Client: The target is archaeal translation initiation factor 1A: MTTNFKKKKPKNFKKNKTFDPTQPIRLRLPRTGELLGVVDQRLGFGKTRVICSDKKIRVCRVPGKLRRSVSAYEGTFCIVKPWEVQSDEKGDVIYTYTRHQAALMQTKGYLKELES
The starting antibody Fv, numbered sequentially along each chain, is: VH: QVQLTESGPGLVAPSQSLSITCTVSGFSLSDSGMHWVRQPPGKGLEWLVVIGSLDGKKYNSALKSRLSISKDNSKSQVFLKMNSLQTDDTAMYYCARGYSLGYWGQGTTLTVSS VL: DIELTQSPATLSVTPGDSVSLSCRASQSVPKMFHWYQQKSHESPRLLIKYGSELNSGIPSRFSGSGSGTDFTLSINSVETEDFGMYFCQQSDDSPLTFGGGTKLEIK

Predicted complex (target, then binder):
């Protein structure tokens, strides 16, 4: 029996970064009542201005779990749920795309109204 | 502090090509679209082209055959090329950032003259 | 292309006057509409974005109104630093287009 002092923990291969090329990329698409958007400006206090796919500009709340990601910065693509009151002016950011996901969305043509 | 700075050749002969560079700081080109806009002396503003944060490009259709845009995110630079220059391409050339063009460079003058 | 028609071409005023500058689009551009100021030998400066939103650092005497095809930039109590050119711009459809400008001049 050979000694096992090869401390070969493939630690680096166990950790997925934000991307694993061996897995299909799942794209969350807008459902009925949801819009694609792109962050125009962070407004502070958990709010952001979003240019939406219906060509309206909304001030959106950003949930705390989404604020911890880099995805709420200017240029971030997202899904917006308009509020029932002031639906043309207000909404919630309910999902943010990573840069890799957004690139795939653009390749599939979903971002045409938002990509200048 | 967002800054945009254009640099270009200044004077070019007719039929030659323009190559101008916009160098940016204070933000990443992967987060913002970048535009080129020109202004002939004493005249209004003409939009030329945009390169988006995801490298999508849109051109002013009147000029599309002569324009190309590219960028280098690692150098924070956006490049404009325009071929077949004529005297009426003489203008101030600006780069600008964002959906509402909230940030502009100081511009670089191009003179097309024999 | 969406044409933007600014009027008047020139507006002569005394400091302290309140003024309105008009821009009309050849087709509807609901909120993808912006106003710029350009002083002599300077780059354009964004004043109003998305029809009515004041850009950061712009004095509150500037305001924008309108939607669709008819837009107005208002300056309440013009100051001497406000003289220069004003351009409207739409970003609703490619190509992006600017109005021909209104010159705001003293007198």
């Amino acid at each position: 029996m050979t000694t096992n002092f090869k401390k070969k923990k493939p630690k680096n291969f166990k950790k997925n970064k934000t991307f694993d090329p061996t897995q299909p990329i799942r794209l969350r698409l807008p459902r009925t009542g949801e819009l694609l958007g792109v962050v125009d400006q962070r407004l502070g206090f958990g709010k952001t201005r979003v240019i939406c796919s219906d060509k309206k500009i909304r001030v959106c709340r950003v949930p705390g779990k989404l604020r911890r990601s880099v995805s709420a910065y200017e240029g971030t693509f997202c899904i917006v749920k308009p509020w029932e009151v002031q639906s043309d002016e207000k909404g919630d950011v309910i999902y943010t795309y990573t840069r890799h996901q957004a690139a795939l969305m653009q390749t599939k043509g979903y971002l045409k109204e938002l990509e200048s | 502090q967002v800054q945009l700075t254009e640099s270009g050749p200044g004077l070019v002969a007719p039929s030659q090509s323009l190559s101008i560079t916009c160098t940016v700081s204070g933000f990443s080109l992967s987060d913002s679209g970048m535009h080129w806009v020109r202004q002939p002396p004493g005249k209004g503003l003409e939009w030329l082209v945009v390169i988006g944060s995801l490298d999508g490009k849109k051109y002013n259709s009147a000029l599309k055959s002569r324009l190309s845009i590219s960028k280098d995110n690692s150098k924070s630079q956006v490049f404009l090329k325009m071929n077949s220059l004529q005297t009426d391409d003489t203008a101030m050339y600006y780069c600008a950032r964002g959906y509402s063009l909230g940030y502009w460079g100081q511009g670089t003058t191009l003179t097309v003259s024999s | 292309d969406i044409e933007l028609t600014q009027s008047p071409a020139t507006l002569s005023v005394t400091p302290g006057d309140s003024v309105s500058l008009s821009c009309r689009a050849s087709q509807s551009v609901p909120k993808m509409f912006h106003w710029y100021q350009q002083k002599s030998h300077e780059s354009p400066r964004l004043l109003i974005k998305y029809g009515s939103e004041l850009n950061s650092g712009i004095p509150s005497r500037f305001s924008g109104s309108g939607s669709g095809t008819d837009f107005t930039l208002s300056i309440n109590s013009v100051e001497t630093e406000d003289f220069g050119m004003y351009f409207c711009q739409q970003s609703d459809d490619s190509p992006l287009t600017f109005g021909g400008g209104t010159k705001l001049e003293i007198k």

Consultant: Every structure and binding outcome here comes from computation, not experiment.

Client: What does heavy-chain S to G at position 53 do?

Consultant: It ranks worse. S53, in CDR-H2, only grazes target F77, and the glycine variant has no reliable pose. Glycine may make the loop too flexible.

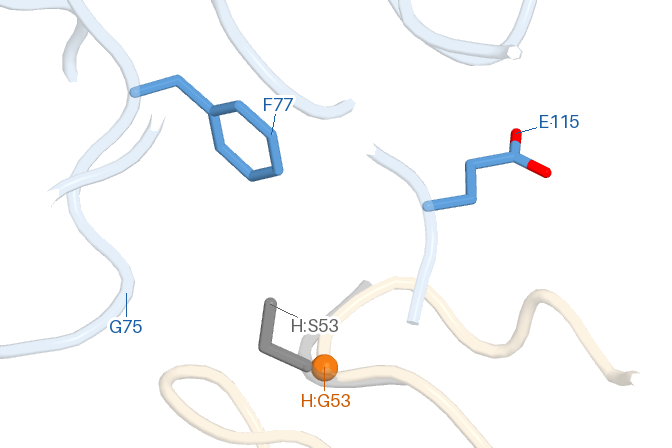
Heavy-chain S to G at position 53 near target G75, F77 and E115, with the old side chain gray, the new orange and target residues blue. Throughout, dashed lines are the polar contacts of just the one model drawn; the text goes by what most predictions agree on, which may be fewer bonds.

Client: And light-chain Y to I at position 50?

Consultant: Predicted affinity is far lower. This CDR-L2 tyrosine hydrogen-bonds to target D40 and lies against D40, R49, I51 and I57. Isoleucine lacks the hydroxyl and broad ring, which this parent sequence seems to need, and no dependable pose emerges.

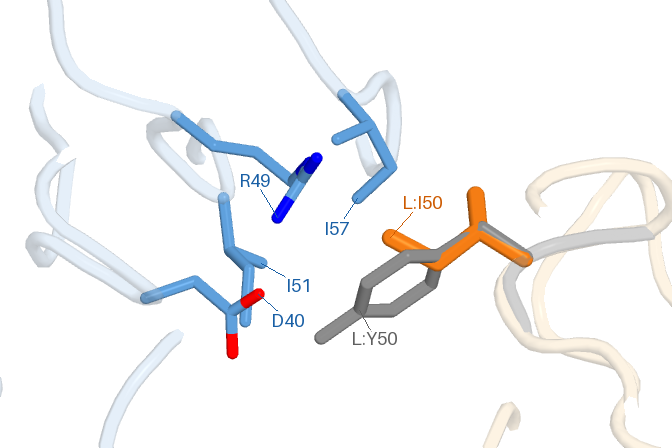
Light-chain Y to I at position 50, overlaid on the earlier pose, with target D40, R49, I51 and I57.

Client: What about heavy-chain S to T at position 30 with M to V at position 34?

Consultant: The pair ranks worse. In CDR-H1, S30 brushes target R99 and M34 makes no consistent contact. The variant's placement is uncertain, and the contacts implicate neither substitution in particular.

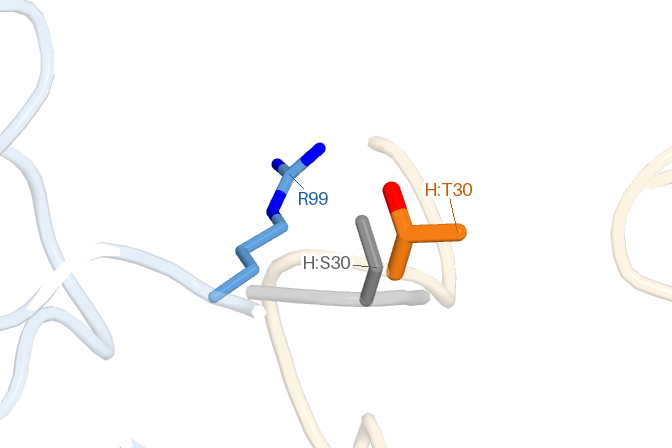
Heavy-chain S to T at position 30, overlaid on the earlier pose, with target R99.

Client: Heavy-chain D to N at position 31?

Consultant: Predicted affinity is higher, so this becomes the parent sequence. The CDR-H1 salt bridge to target R99 gives way to a hydrogen bond. A neutral amide may sit more comfortably near the target's acidic E74.

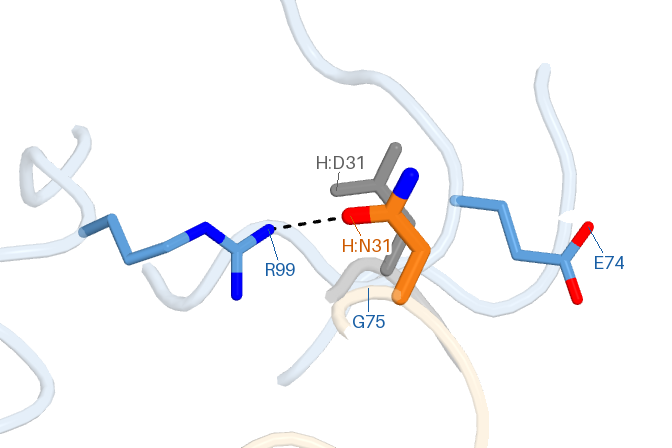
Heavy-chain D to N at position 31, with target E74, G75 and R99.

Client: How about heavy-chain G to P at position 33 with Y to H at position 99?

Consultant: Together they are predicted to stabilize the complex, and both carry forward. In CDR-H1, G33 has no regular contact, while proline skims target S116. In CDR-H3, Y99 rests against target V38, I51 and S116 and hydrogen-bonds to the L114 backbone; histidine keeps only I51. Proline might stiffen its loop, but neither substitution can be credited alone.

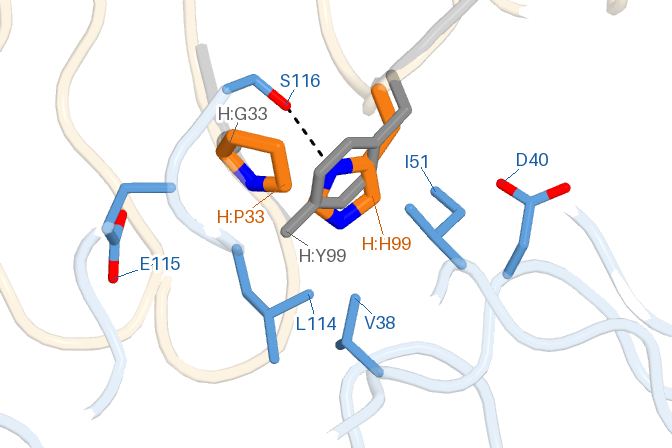
Heavy-chain G to P at position 33 and Y to H at position 99, with target V38, I51, L114 and S116.

Client: Heavy-chain S to D at position 53?

Consultant: That ranks worse. Serine lightly touches target F77 and E115; aspartate presses against F77 and makes a backbone hydrogen bond with target R99. Heavy-chain D55 gains a salt bridge to R99 and H99 a hydrogen bond to target D40, while heavy-chain S30 loses its bond to R99. A negative charge beside F77 and E115 may outweigh the gains.

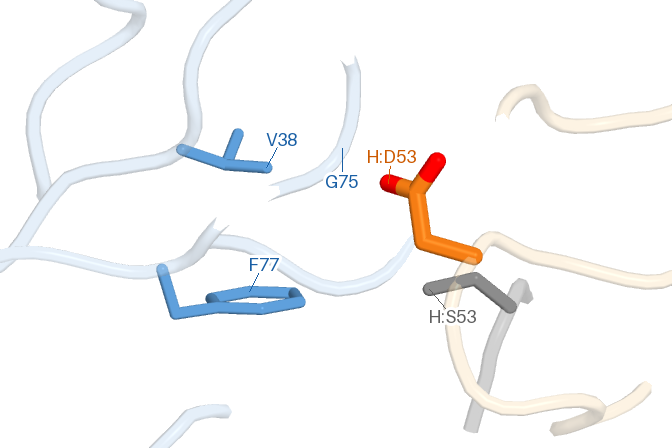
Heavy-chain S to D at position 53, with target V38, G75 and F77.

Client: Light-chain Y to R at position 50?

Consultant: It is predicted to destabilize the complex greatly. Tyrosine's contacts with target D40, R49 and I57 give way to an uncertain pose. Arginine could in principle pair with D40, but it also brings positive charge toward R49.

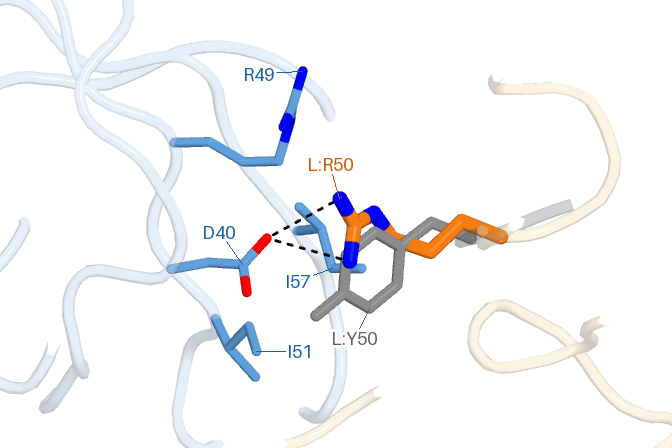
Light-chain Y to R at position 50, with target D40, R49 and I57.

Client: What happens with heavy-chain L to N at position 54?

Consultant: Predicted affinity falls sharply. This CDR-H2 leucine nestles against target F77 and the helix residues A102 and Q106. Polar asparagine probably suits that largely nonpolar patch poorly, and the variant cannot be placed reliably.

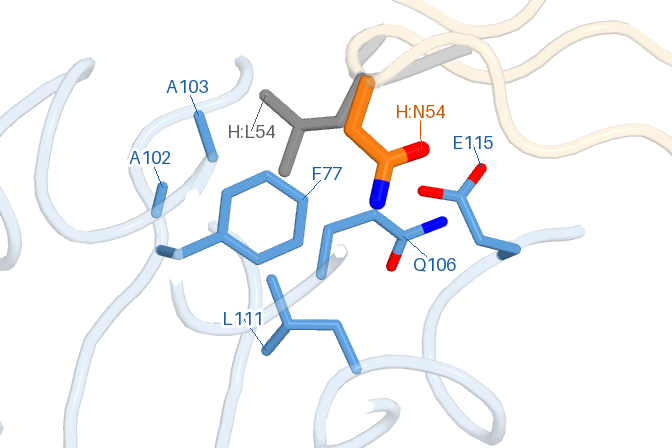
Heavy-chain L to N at position 54, overlaid on the earlier pose, with target F77, A102 and Q106.

Client: Light-chain K to E at position 49?

Consultant: It ranks about the same and is not kept. This framework lysine hydrogen-bonds to target Q41 but sits near the positive R49. Glutamate forms a salt bridge with R49, yet lies near the target's negative D40, and light-chain E53 loses its own bridge to R49. The effects seem to cancel.

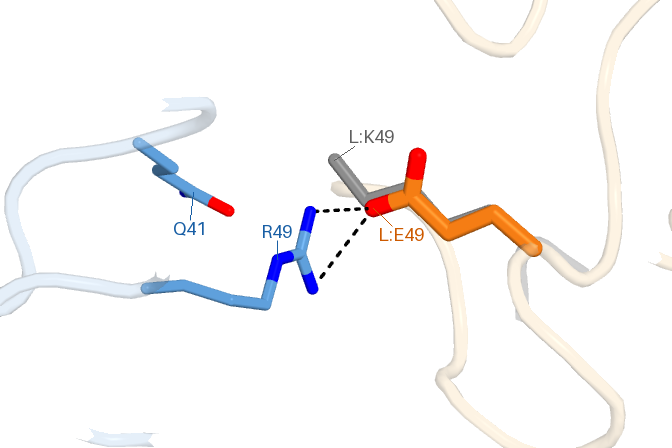
Light-chain K to E at position 49, with target Q41 and R49.

Client: Heavy-chain L to M at position 54 with light-chain Y to L at position 50?

Consultant: The combination ranks far worse. Methionine keeps target A102 and Q106, adds A103 and a backbone hydrogen bond with E115, but loses F77. Heavy-chain S53 also gains a bond to E115. Light-chain L50 retains I57 while giving up D40 and R49. Losses on either chain could be responsible.

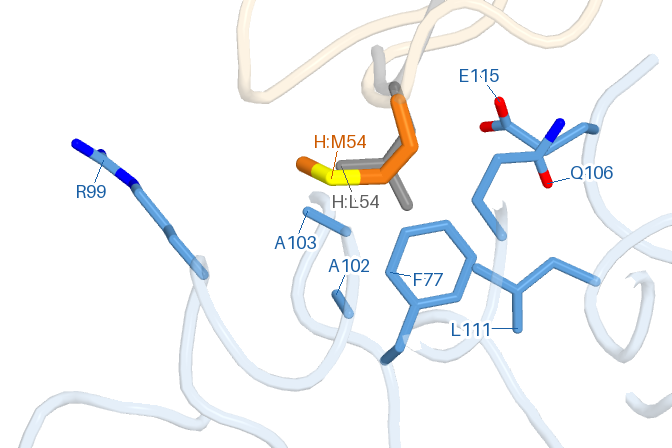
Heavy-chain L to M at position 54, with target F77, A102, A103, Q106 and E115.

Client: Heavy-chain K to Y at position 58 with H to Y at position 99?

Consultant: Predicted affinity is much lower. K58, in CDR-H2, lies against target S116, and H99 against I51; the variant has no trustworthy pose. Both rings add bulk and may crowd the site. Earlier designs accommodate Y99, though, so it is not necessarily the cause.

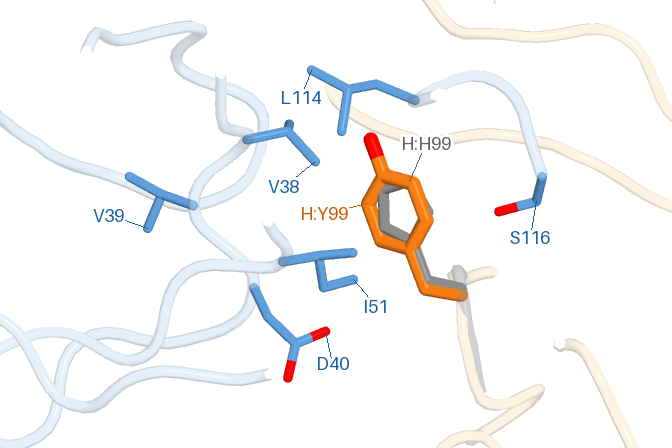
Heavy-chain H to Y at position 99, overlaid on the earlier pose, with target V38, I51 and S116.

Client: Light-chain Y to I at position 50 with E to I at position 53?

Consultant: These are predicted to destabilize the complex severely. Isoleucines can supply neither Y50's hydrogen bond to target D40 nor E53's salt bridge to R49. CDR-L2 plausibly becomes too nonpolar for this charged surface, and the pose is unresolved.

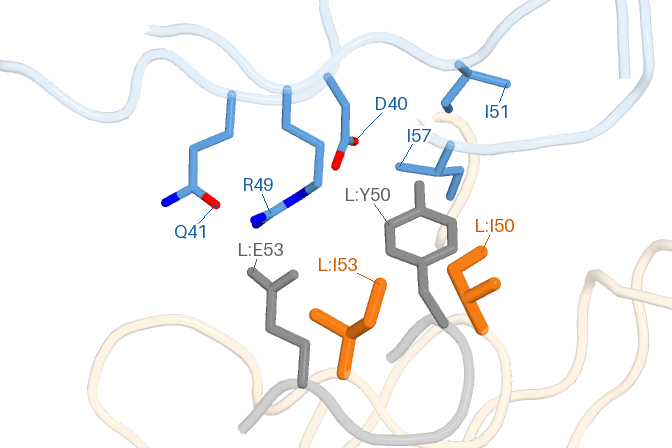
Light-chain Y to I at position 50 and E to I at position 53, with target D40, R49 and I57.

Client: Heavy-chain N to W at position 31 with L to N at position 54?

Consultant: This ranks far worse. N31 only skirts target Y73, E74, G75 and R99 in the parent sequence, while L54 covers F77, A102 and Q106. No reliable pose results. N54 alone already ranks far worse, so tryptophan's own effect is unclear.

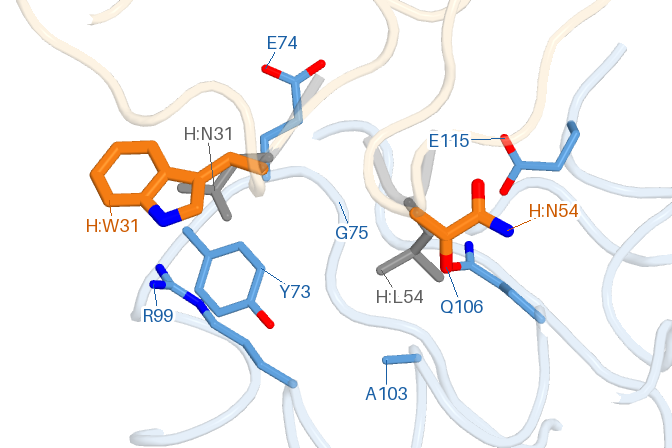
Heavy-chain N to W at position 31 and L to N at position 54, with target E74, R99 and Q106.

Client: Heavy-chain G to S at position 56?

Consultant: Predicted affinity is essentially unchanged, and the parent sequence stays. This CDR-H2 glycine grazes target Q106 and E115. Serine leans on E115 and hydrogen-bonds to its backbone, while light-chain E53 settles against target R49. The added contacts bring no evident benefit.

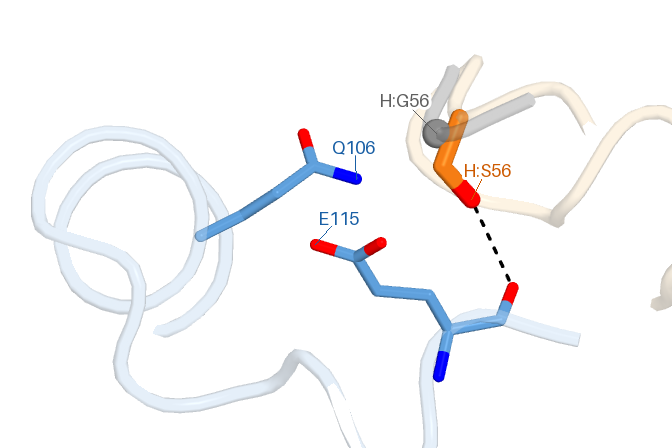
Heavy-chain G to S at position 56, with target Q106 and E115.

Client: Light-chain D to K at position 92?

Consultant: It ranks better and becomes the parent sequence. In CDR-L3, D92 makes a backbone hydrogen bond with target K55. Lysine instead lies against K55, and neighboring light-chain D93 forms a salt bridge to it. Heavy-chain S53 gains a hydrogen bond to target E115, and L54 closes against E115 too. These rearrangements may explain why a like charge is accepted.

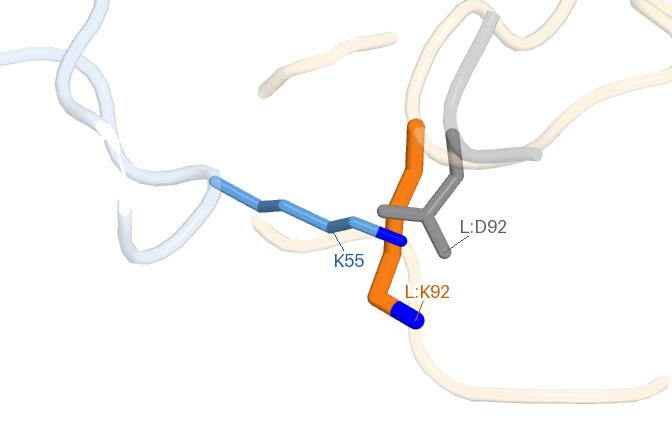
Light-chain D to K at position 92, with target K55.

Client: Light-chain Y to I at position 50 with K to R at position 92?

Consultant: The ranking is about level, so neither is kept. Isoleucine loses target D40 but still touches R49 and I57. Arginine lies against target K55 as lysine does, and light-chain M32 joins it. Tyrosine's importance therefore seems to depend on context, perhaps because contacts around K55 compensate here.

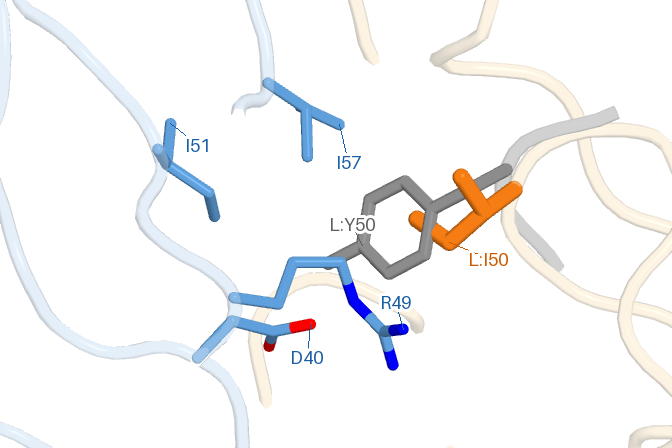
Light-chain Y to I at position 50, with target D40, R49 and I57.

Client: Which design is best overall?

Consultant: The one with heavy-chain N31, P33 and H99 and light-chain K92. It ranks far better than the start and has a confidently modelled interface: VH: QVQLTESGPGLVAPSQSLSITCTVSGFSLSNSPMHWVRQPPGKGLEWLVVIGSLDGKKYNSALKSRLSISKDNSKSQVFLKMNSLQTDDTAMYYCARGHSLGYWGQGTTLTVSS VL: DIELTQSPATLSVTPGDSVSLSCRASQSVPKMFHWYQQKSHESPRLLIKYGSELNSGIPSRFSGSGSGTDFTLSINSVETEDFGMYFCQQSKDSPLTFGGGTKLEIK

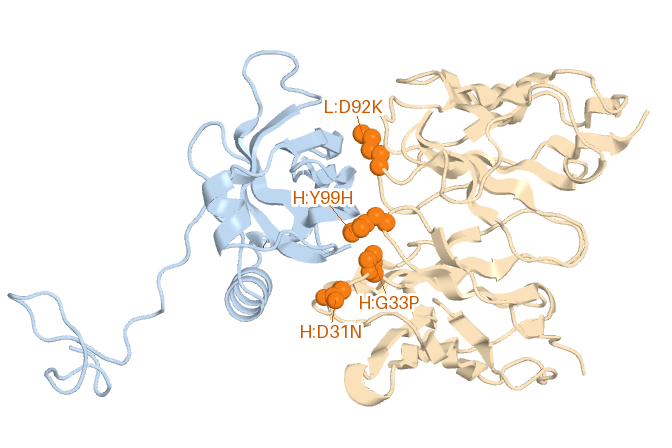
The final complex, target pale blue and binder pale orange, with side chains that differ from the start as orange spheres.

Client: What does this target want from a binder?

Consultant: The predictions favor nonpolar leucine at heavy-chain 54 against target F77, A102 and Q106, with S53 and the surrounding backbone hydrogen-bonding to E115. They also favor neutral N31 and the pairing of P33 with H99, whose ring meets target I51. Heavy-chain R97 supplies a salt bridge to target E74, though no trial tests it.

On the light chain, they favor tyrosine at 50 across target D40, R49 and I57, acidic E53 beside R49, and K92 with acidic D93 at target K55.

They disfavor glycine or aspartate at heavy-chain 53, asparagine at 54, and tyrosines at 58 and 99 together. Replacing light-chain Y50 is usually predicted to be costly, the exception being isoleucine alongside R92.